The target was bacterial 5-keto-4-deoxy-D-glucarate aldolase.

Target sequence: MSETFKQRLKSGEEVLLLITSITTGRTELEDSLALGSYDAIFIDGQHSTFSEERLEQFCSVTEDLGVPTQIRIPHTRLTYMAGRYCDFGLSSVMVPEVMEEASVDEAIEYFYYGTLGRRSWGGASRAGAKHFDTSSDQYRLEYANWWNNFGVLCVQLESVEGVTRARKFAMKEGIDYLAFGPNDLMFNLERHPGYSLKTVKECVLNVADQVKDLGVPLCWAIPTTAENRDEYRELGISVFWEGSQLNE

Starting nanobody, numbered sequentially along the chain: QVQLQESGGGLVQAGGSLRLSCAASGRTSRIKGSGWFRQAPGKEREFVAAVSIHYAFTYYADSVKGRFTISRDNAKNTVFLQMNSLKPEDTAVYYCAGAKGFKGPTDPDSYDYWGKGTQVTVSS

A model of the two together, with the target as the first chain:
């Protein structure tokens, strides 16, 4: 029986993320969340401004509303910061522009606690921490075990290298799903006319074939609507983004 | 508009078991946490158990730990309370509750939706 974002990804059920701005207030978030069945909230740290203080405040609100928050971090080279961003209350990280296994290894190492990774222990704002007895001698180990089974780590494929290596990324323990960056992939394909795959659609079908036996779902990292998802489902996509349905 | 409907109550001998169900209908996406409360005659409504939907935390009142288990069937929007080793003190009307968030799982004021209740009677 799948309940959490991570559990629903593992079950193969369709997963839906609510795309919003870090500046969206509690009332608008609550109203938006009521209009759909969302597994998480997504905020974009790559192409939108944020401060760590604003991030902490936002995550406090979304946690009070009972829904985990994912950030796309600003750049692949900031992957070592994954645990720090999670100390501000995030439940999930998307790493953009992943081209090589070393970046995936780094993401796992800094996102998870021991023994899977080496995320540093600390902070008062970690997701879910208020539900633990923080005075217990067992707190550190109980929280770390909970986090390693709760937190969601995603890597983004937007290059020929990423597409080619998708299975290797998906096989690593701790990677929950892969996401396509379709526009940047399109730019990258144009730079690689000798690559065997010529379109984003071909890349999606190829990656779906590479990972079909691994139970690692695929995301189309552009907002969709209920009306236009069928074509992506036919390609093997099961993780979707949706904007707020308020005023629709 | 969320409607909660309890079922599974009844009469049982001490030491027996019952399983309560709470089916949610309407705008069930509003529910981020589910709980069970109970009220014996002349007493205040008291917390029994709760579960968060997206974080998978469970909470139990001390009086029921080890005997009661809360669980959820996501596909059916149904929350269960498995009650084992029942005692006469467990006799009460049991209420299912739903919350828009999961901030105070033991506080009835944190819950936004309530069922009508189901009677559980445990005989000596």
């Amino acid at each position: 029986m799948s309940e959490t974002f991570k559990q629903r990804l593992k079950s193969g059920e369709e997963v839906l993320l609510l795309i919003t701005s870090i500046t969206t207030g509690r009332t608008e978030l609550e109203d938006s969340l009521a209009l759909g069945s969302y597994d998480a909230i997504f905020i974009d740290g790559q192409h939108s401004t944020f401060s760590e203080e604003r991030l902490e405040q936002f995550c406090s609100v979304t946690e009070d509303l009972g829904v985990p928050t994912q950030i796309r971090i600003p750049h692949t080279r900031l992957t070592y910061m994954a645990g720090r961003y999670c100390d501000f209350g995030l439940s999930s990280v998307m790493v953009p522009e992943v081209m090589e296994e070393a970046s995936v290894d780094e993401a796992i190492e800094y996102f998870y606690y021991g023994t899977l990774g080496r995320r540093s222990w600390g902070g008062a704002s970690r997701a879910g921490a208020k539900h633990f007895d923080t005075s217990s001698d067992q707190y550190r180990l109980e929280y770390a075990n909970w986090w390693n089974n709760f937190g969601v780590l995603c890597v983004q494929l937007e290059s020929v290298e990423g597409v080619t290596r998708a299975r290797k990324f998906a096989m690593k323990e701790g990677i929950d799903y892969l996401a396509f960056g379709p526009n940047d992939l399109m730019f990258n394909l144009e730079r690689h006319p000798g690559y065997s795959l010529k379109t984003v659609k071909e890349c999606v079908l190829n990656v779906a074939d590479q990972v079909k036996d691994l139970g690692v779902p695929l995301c189309w990292a552009i907002p969709t609507t209920a009306e236009n998802r069928d074509e992506y489902r036919e390609l093997g996509i099961s993780v979707f983004w949706e904007g707020s349905q308020l005023n629709e | 508009q969320v409607q909660l409907q309890e079922s599974g109550g009844g009469l049982v001998q001490a030491g027996g078991s019952l399983r309560l169900s709470c089916a949610a209908s309407g705008r069930t996406s509003r529910i981020k946490g589910s709980g069970w409360f109970r009220q014996a005659p002349g007493k205040e409504r008291e917390f029994v158990a709760a579960v968060s939907i997206h974080y998978a935390f469970t909470y139990y009142a001390d009086s029921v730990k080890g005997r009661f288990t809360i669980s959820r069937d996501n596909a059916k929007n149904t929350v269960f309370l498995q009650m084992n080793s029942l005692k006469p003190e467990d006799t009460a009307v049991y209420y299912c509750a739903g919350a828009k968030g999961f901030k105070g799982p033991t506080d009835p004021d944190s819950y936004d939706y309530w069922g009508k209740g189901t009677q559980v009677t445990v005989s000596s």

All structures and binding outcomes here were predicted by computer, and none was measured.

## Variant 1: S29Y

The binder's Ser29, in CDR1, hydrogen-bonded to the backbone of target Ala34 and Gly36. According to the prediction, S29Y likely favored complex formation, and it was carried forward.

Tyr29 gave up those bonds and lay against target Leu35, Gly36 and Ser37, while binder Arg30 gained a hydrogen bond to the backbone of target Ala34. A broad ring probably covered this spot, where a helix runs into a loop, better than a small serine could.

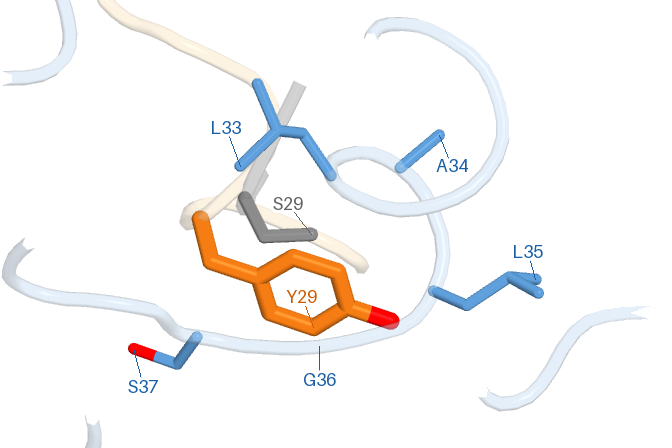
S29Y, with the old side chain in gray, the new one in orange, and target residues Leu33 through Ser37 in blue. Throughout, dashed lines are the polar contacts of just the one model drawn; a bond that most other predictions lack is treated as absent in the text.

## Variant 2: I53W

Ile53, in the binder's CDR2, only grazed target Ser2, Glu3 and Thr4. With I53W, the binder was predicted to hold the target less firmly than the best design so far, so the change was dropped.

Trp53 merely brushed target Glu3 and Thr4. The extra bulk apparently found little to grip on this polar stretch.

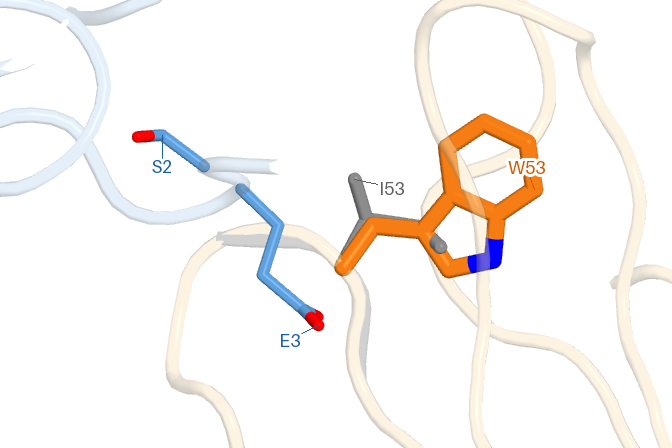
I53W beside target Ser2 and Glu3.

## Variant 3: F57S and F102Y

Binder Phe57, in CDR2, rested against target Gly128, His131, Phe132 and Trp146. Phe102, in CDR3, also touched target His131 and shared a backbone hydrogen bond with target Asp64. Once F57S and F102Y were introduced, the binder was expected to bind far more loosely, and neither was kept.

No reliable bound structure emerged. Losing the well-packed ring at 57 was a plausible cause, but the two changes were not tested separately.

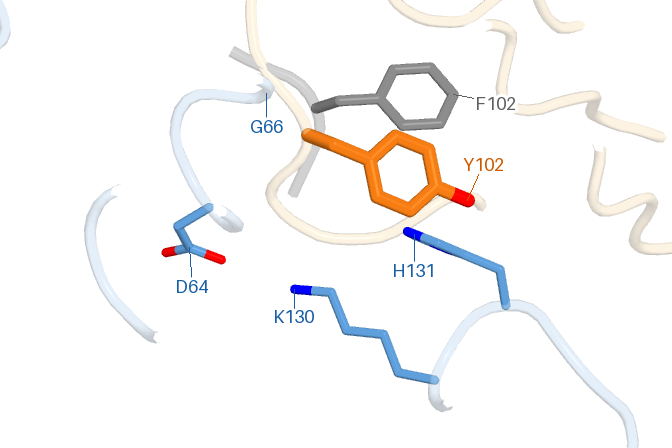
F102Y with target Asp64, Gly66, Lys130 and His131.

## Variant 4: H54G

His54, in CDR2, sat against target Val67 and Pro68. H54G was predicted to strongly disfavor complex formation and was discarded.

The binder could not be placed with confidence. Glycine removes the side chain and frees the backbone, so it may have both cost packing and loosened CDR2.

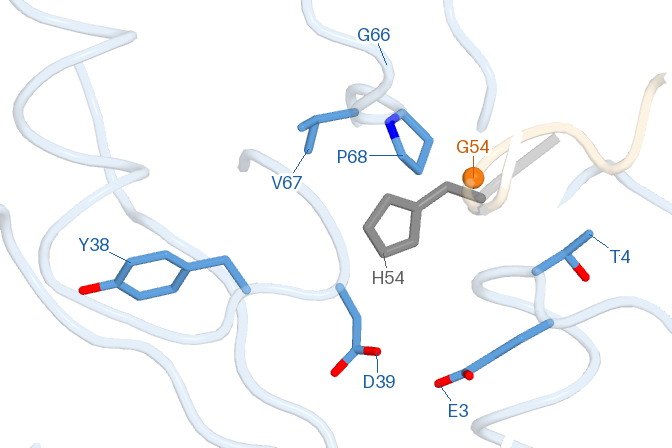
H54G near target Gly66, Val67 and Pro68.

## Variant 5: F57W and Y59W

Binder Tyr59 touched and hydrogen-bonded to target His131, part of the patch covered by binder Phe57. With F57W and Y59W, the modelled binder held the target far less firmly, and both were left behind.

There was no trustworthy pose to inspect. Two tryptophans may have crowded this patch, though either alone could have been responsible.

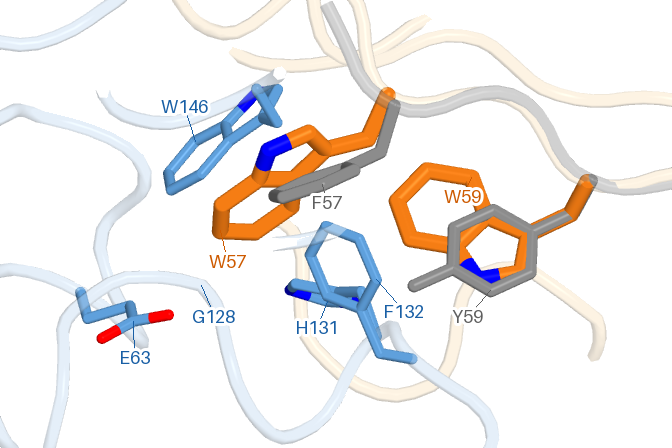
F57W and Y59W laid onto the earlier design's pose, near target His131, Phe132 and Trp146.

## Variant 6: Y29W and Y55L

Binder Tyr29 covered target Leu35 through Ser37. Tyr55, in CDR2, nestled among target Glu63, Gly66, Val67, Pro68, Trp146 and Phe150, and its backbone hydrogen-bonded to that tryptophan. Once Y29W and Y55L were in place, predicted binding was far looser, so both tyrosines stayed.

The complex was too uncertain to show new contacts. Leucine may have filled the ring's site poorly, but a contribution from Trp29 could not be excluded.

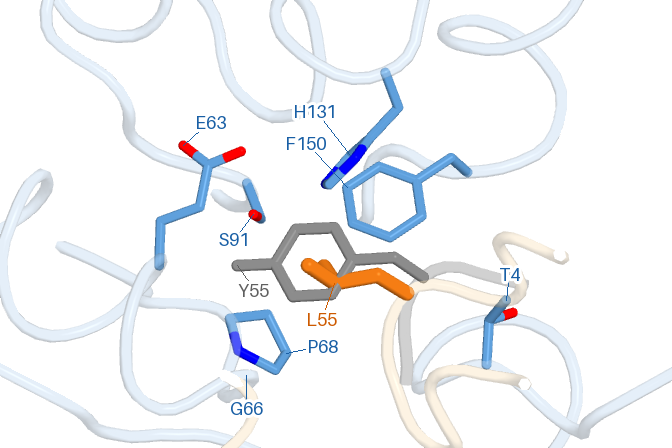
Y55L with target Glu63, Gly66, Pro68 and Phe150.

## Variant 7: Y55R

This change replaced only binder Tyr55, which bridged the target's Pro68 loop and its Trp146 and Phe150. In the prediction, Y55R heavily disfavored complex formation, and it was rejected.

No dependable pose was found. Even with target Glu63 nearby, a flexible, charged side chain was probably a poor match for this largely nonpolar site.

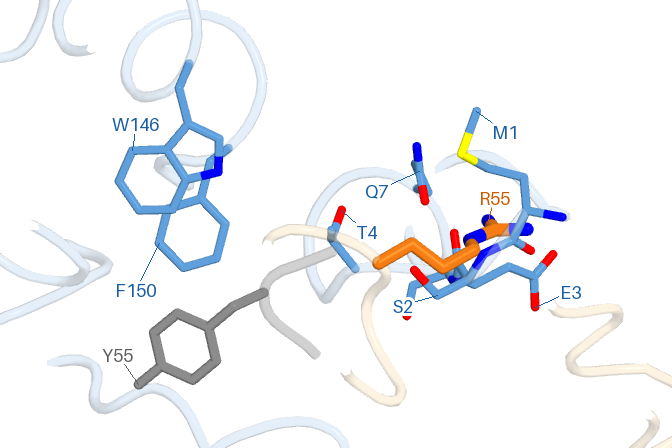
Y55R superimposed on the earlier design's pose, with target Glu3, Trp146 and Phe150 among the residues shown.

## Variant 8: G101F

Gly101, in CDR3, made only glancing contact with target Asp64, Leu65 and Gly66. With G101F, the binder was computed to hold the target less firmly, so glycine remained.

Phe101 reached target Glu30 and Leu65, but binder Phe102 lost both its backbone bond to target Asp64 and its contact with target His131. Binder Lys103 also ended up near the like-charged target Arg26. The cost to its neighbors seemingly outweighed what the new ring added.

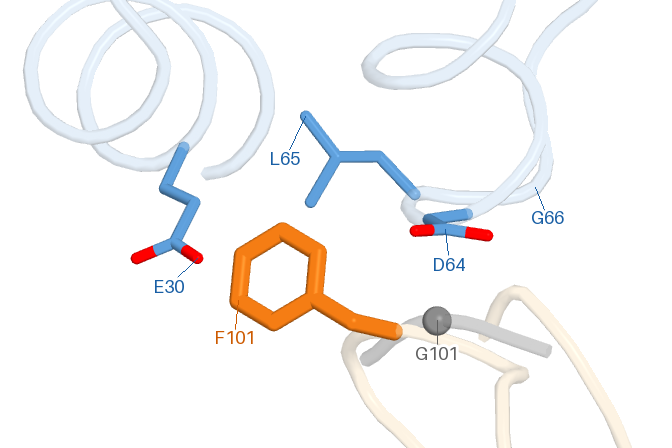
G101F with target Glu30, Asp64, Leu65 and Gly66.

## Variant 9: I53W and H54F

Binder Ile53 skimmed the target's N-terminus, while binder His54 leaned on target Val67 and Pro68. Once I53W and H54F were made, the binder was predicted to bind far more loosely, and the pair was dropped.

Trp53 again made little contact, and Phe54 kept target Pro68 but lost Val67. Since I53W alone had cost less, phenylalanine probably added to the damage, perhaps because histidine's smaller, polar ring fitted better.

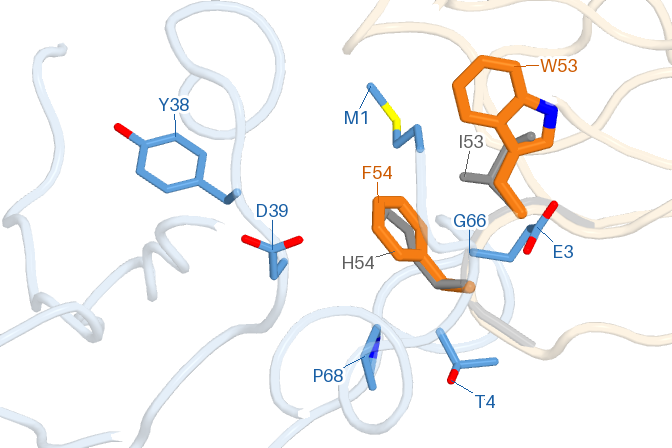
H54F and I53W near target Glu3, Thr4, Gly66 and Pro68.

## Variant 10: R27K and Y55F

Arg27, in CDR1, had no lasting contact with the target, whereas binder Tyr55 occupied the site lined by target Pro68, Trp146 and Phe150. Together, R27K and Y55F likely favored complex formation in the model. Both joined S29Y in the best design so far.

Lys27 made no steady contact either, and Phe55 kept all of tyrosine's partners and the backbone hydrogen bond, so the contacts did not explain the gain. Removing a hydroxyl from nonpolar surroundings may have helped, but neither change was tested alone.

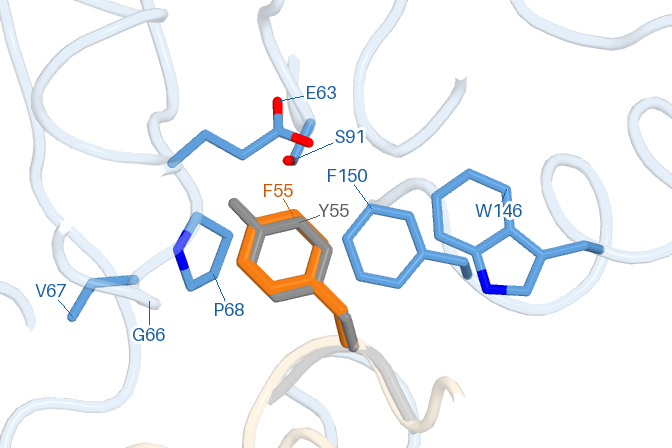
Y55F among target Glu63, Val67, Pro68, Trp146 and Phe150.

## Variant 11: H54G

In the updated binder, His54 still rested on target Val67 and Pro68. With H54G, the binder was expected to hold the target far less firmly, and histidine was retained.

As before, no convincing complex formed in the model, consistent with a need for this side chain's packing or its support of the loop.

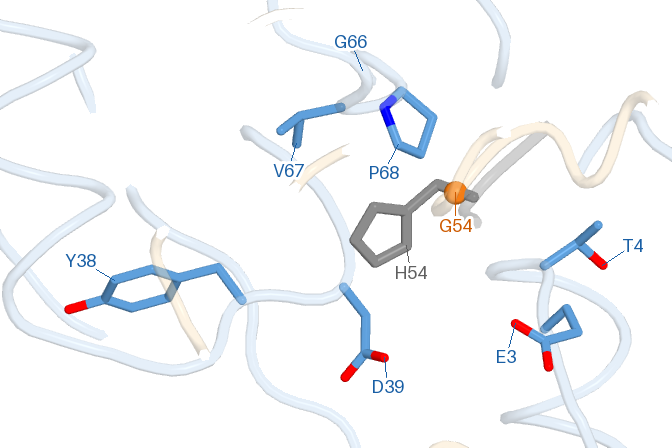
H54G with target Asp39, Gly66, Val67 and Pro68.

## Variant 12: I53W and H54G

Binder Ile53 lightly touched target Glu3 and Thr4, next to binder His54 on target Val67 and Pro68. Once I53W and H54G were combined, computed binding was far looser than for the best design so far, and neither was kept.

Trp53 grazed target Glu3, and Gly54 traded its packing for a backbone hydrogen bond with target Gly66. Binder Arg30 and Phe55 lost their hydrogen bonds to target Ala34 and Trp146, respectively, and binder Arg72 came away from target Glu3. The disturbance appeared to spread well beyond the changed positions.

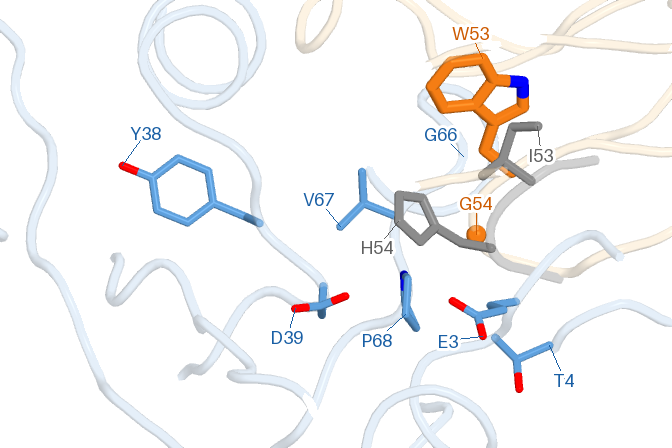
H54G and I53W near target Glu3, Thr4, Gly66 and Pro68.

## Variant 13: I31L and S52D

Ile31, in CDR1, had no consistent target contact, and Ser52, in CDR2, scarcely reached target Glu3. I31L with S52D was predicted to strongly disfavor complex formation, and both were discarded.

The pose was too uncertain to explain why. Asp52 might have repelled target Glu3, or either change might have reshaped its loop.

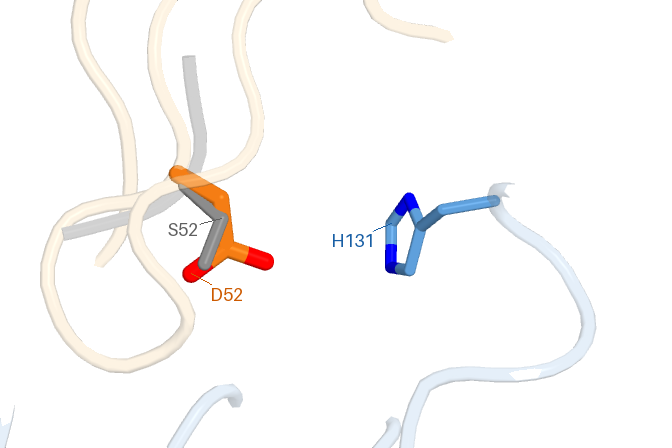
S52D with target His131.

## Variant 14: I53W

Binder Ile53 still sat at the fringe of target Glu3 and Thr4. With I53W alone, the modelled binder held the target less firmly, so isoleucine stayed.

Trp53 only skimmed target Ser2 through Thr4, although binder Asn74 gained a hydrogen bond to target Glu3. These contacts did not account for the decline, but tryptophan again added no real packing.

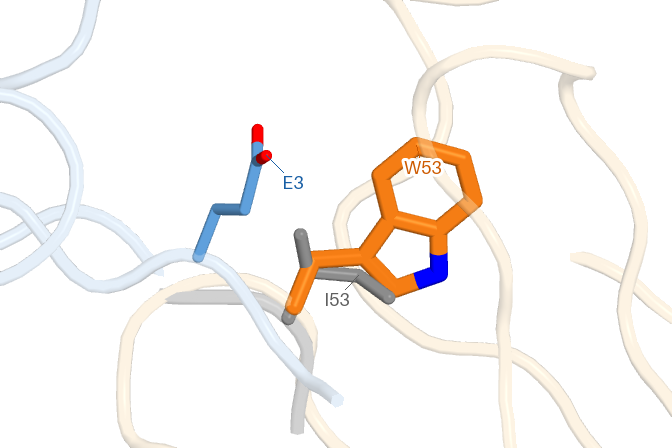
I53W beside target Glu3.

## Variant 15: F55R

Binder Phe55 contacted target Glu63, Gly66 through Pro68, Trp146 and Phe150. Once F55R was introduced, the binder was predicted to bind far more loosely, and the change was rejected.

Arginine again yielded no credible pose, supporting the idea that this site preferred an uncharged ring.

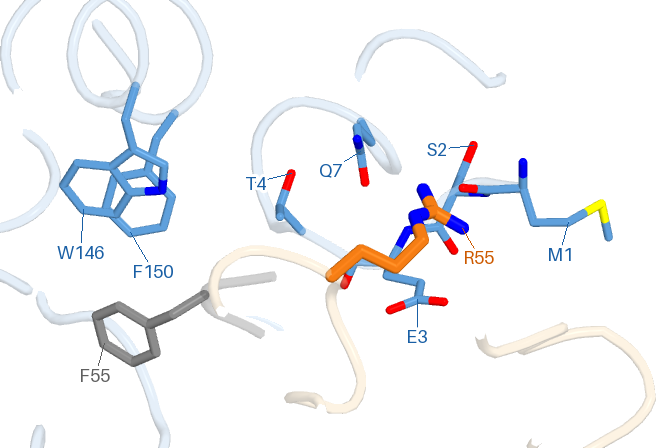
F55R laid onto the earlier design's pose, with the target's N-terminal residues, Trp146 and Phe150.

## What the predictions favored

The best design overall was variant 10, carrying R27K, S29Y and Y55F. Its predicted binding was far better than that of the starting nanobody, with moderate confidence in the modelled interface.

Final sequence: QVQLQESGGGLVQAGGSLRLSCAASGKTYRIKGSGWFRQAPGKEREFVAAVSIHFAFTYYADSVKGRFTISRDNAKNTVFLQMNSLKPEDTAVYYCAGAKGFKGPTDPDSYDYWGKGTQVTVSS

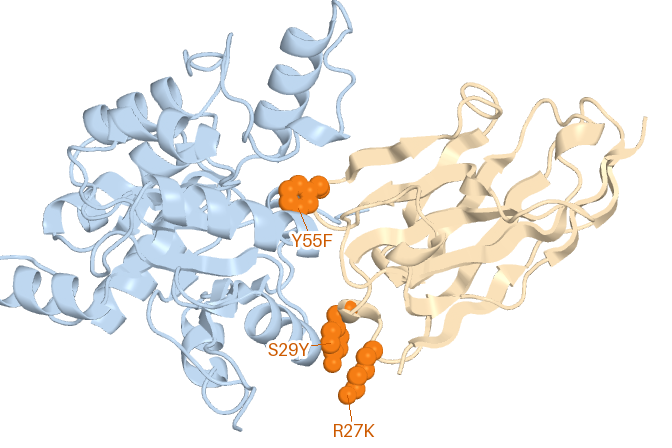
The final complex, with the target in pale blue, the binder in pale orange, and side chains that differ from the start as orange spheres.

The predictions favored a binder built around CDR2 rings: histidine at 54 against target Val67 and Pro68, and phenylalanine at 55 between that loop and target Trp146 and Phe150. They also favored keeping binder Phe57, Tyr59 and Phe102 around target His131, although these were only changed in pairs. In CDR1, tyrosine suited position 29 better than serine, with Arg30 bonding to the target backbone alongside it. Binder Phe102 and Lys103 met target Asp64, and framework residues Arg72 through Asn74 lined the target's N-terminus.

The predictions disfavored glycine at binder position 54, arginine at 55, tryptophan at 53 and phenylalanine at 101, as well as I31L combined with S52D. Light contact with this target did not mean that a position would welcome a large ring.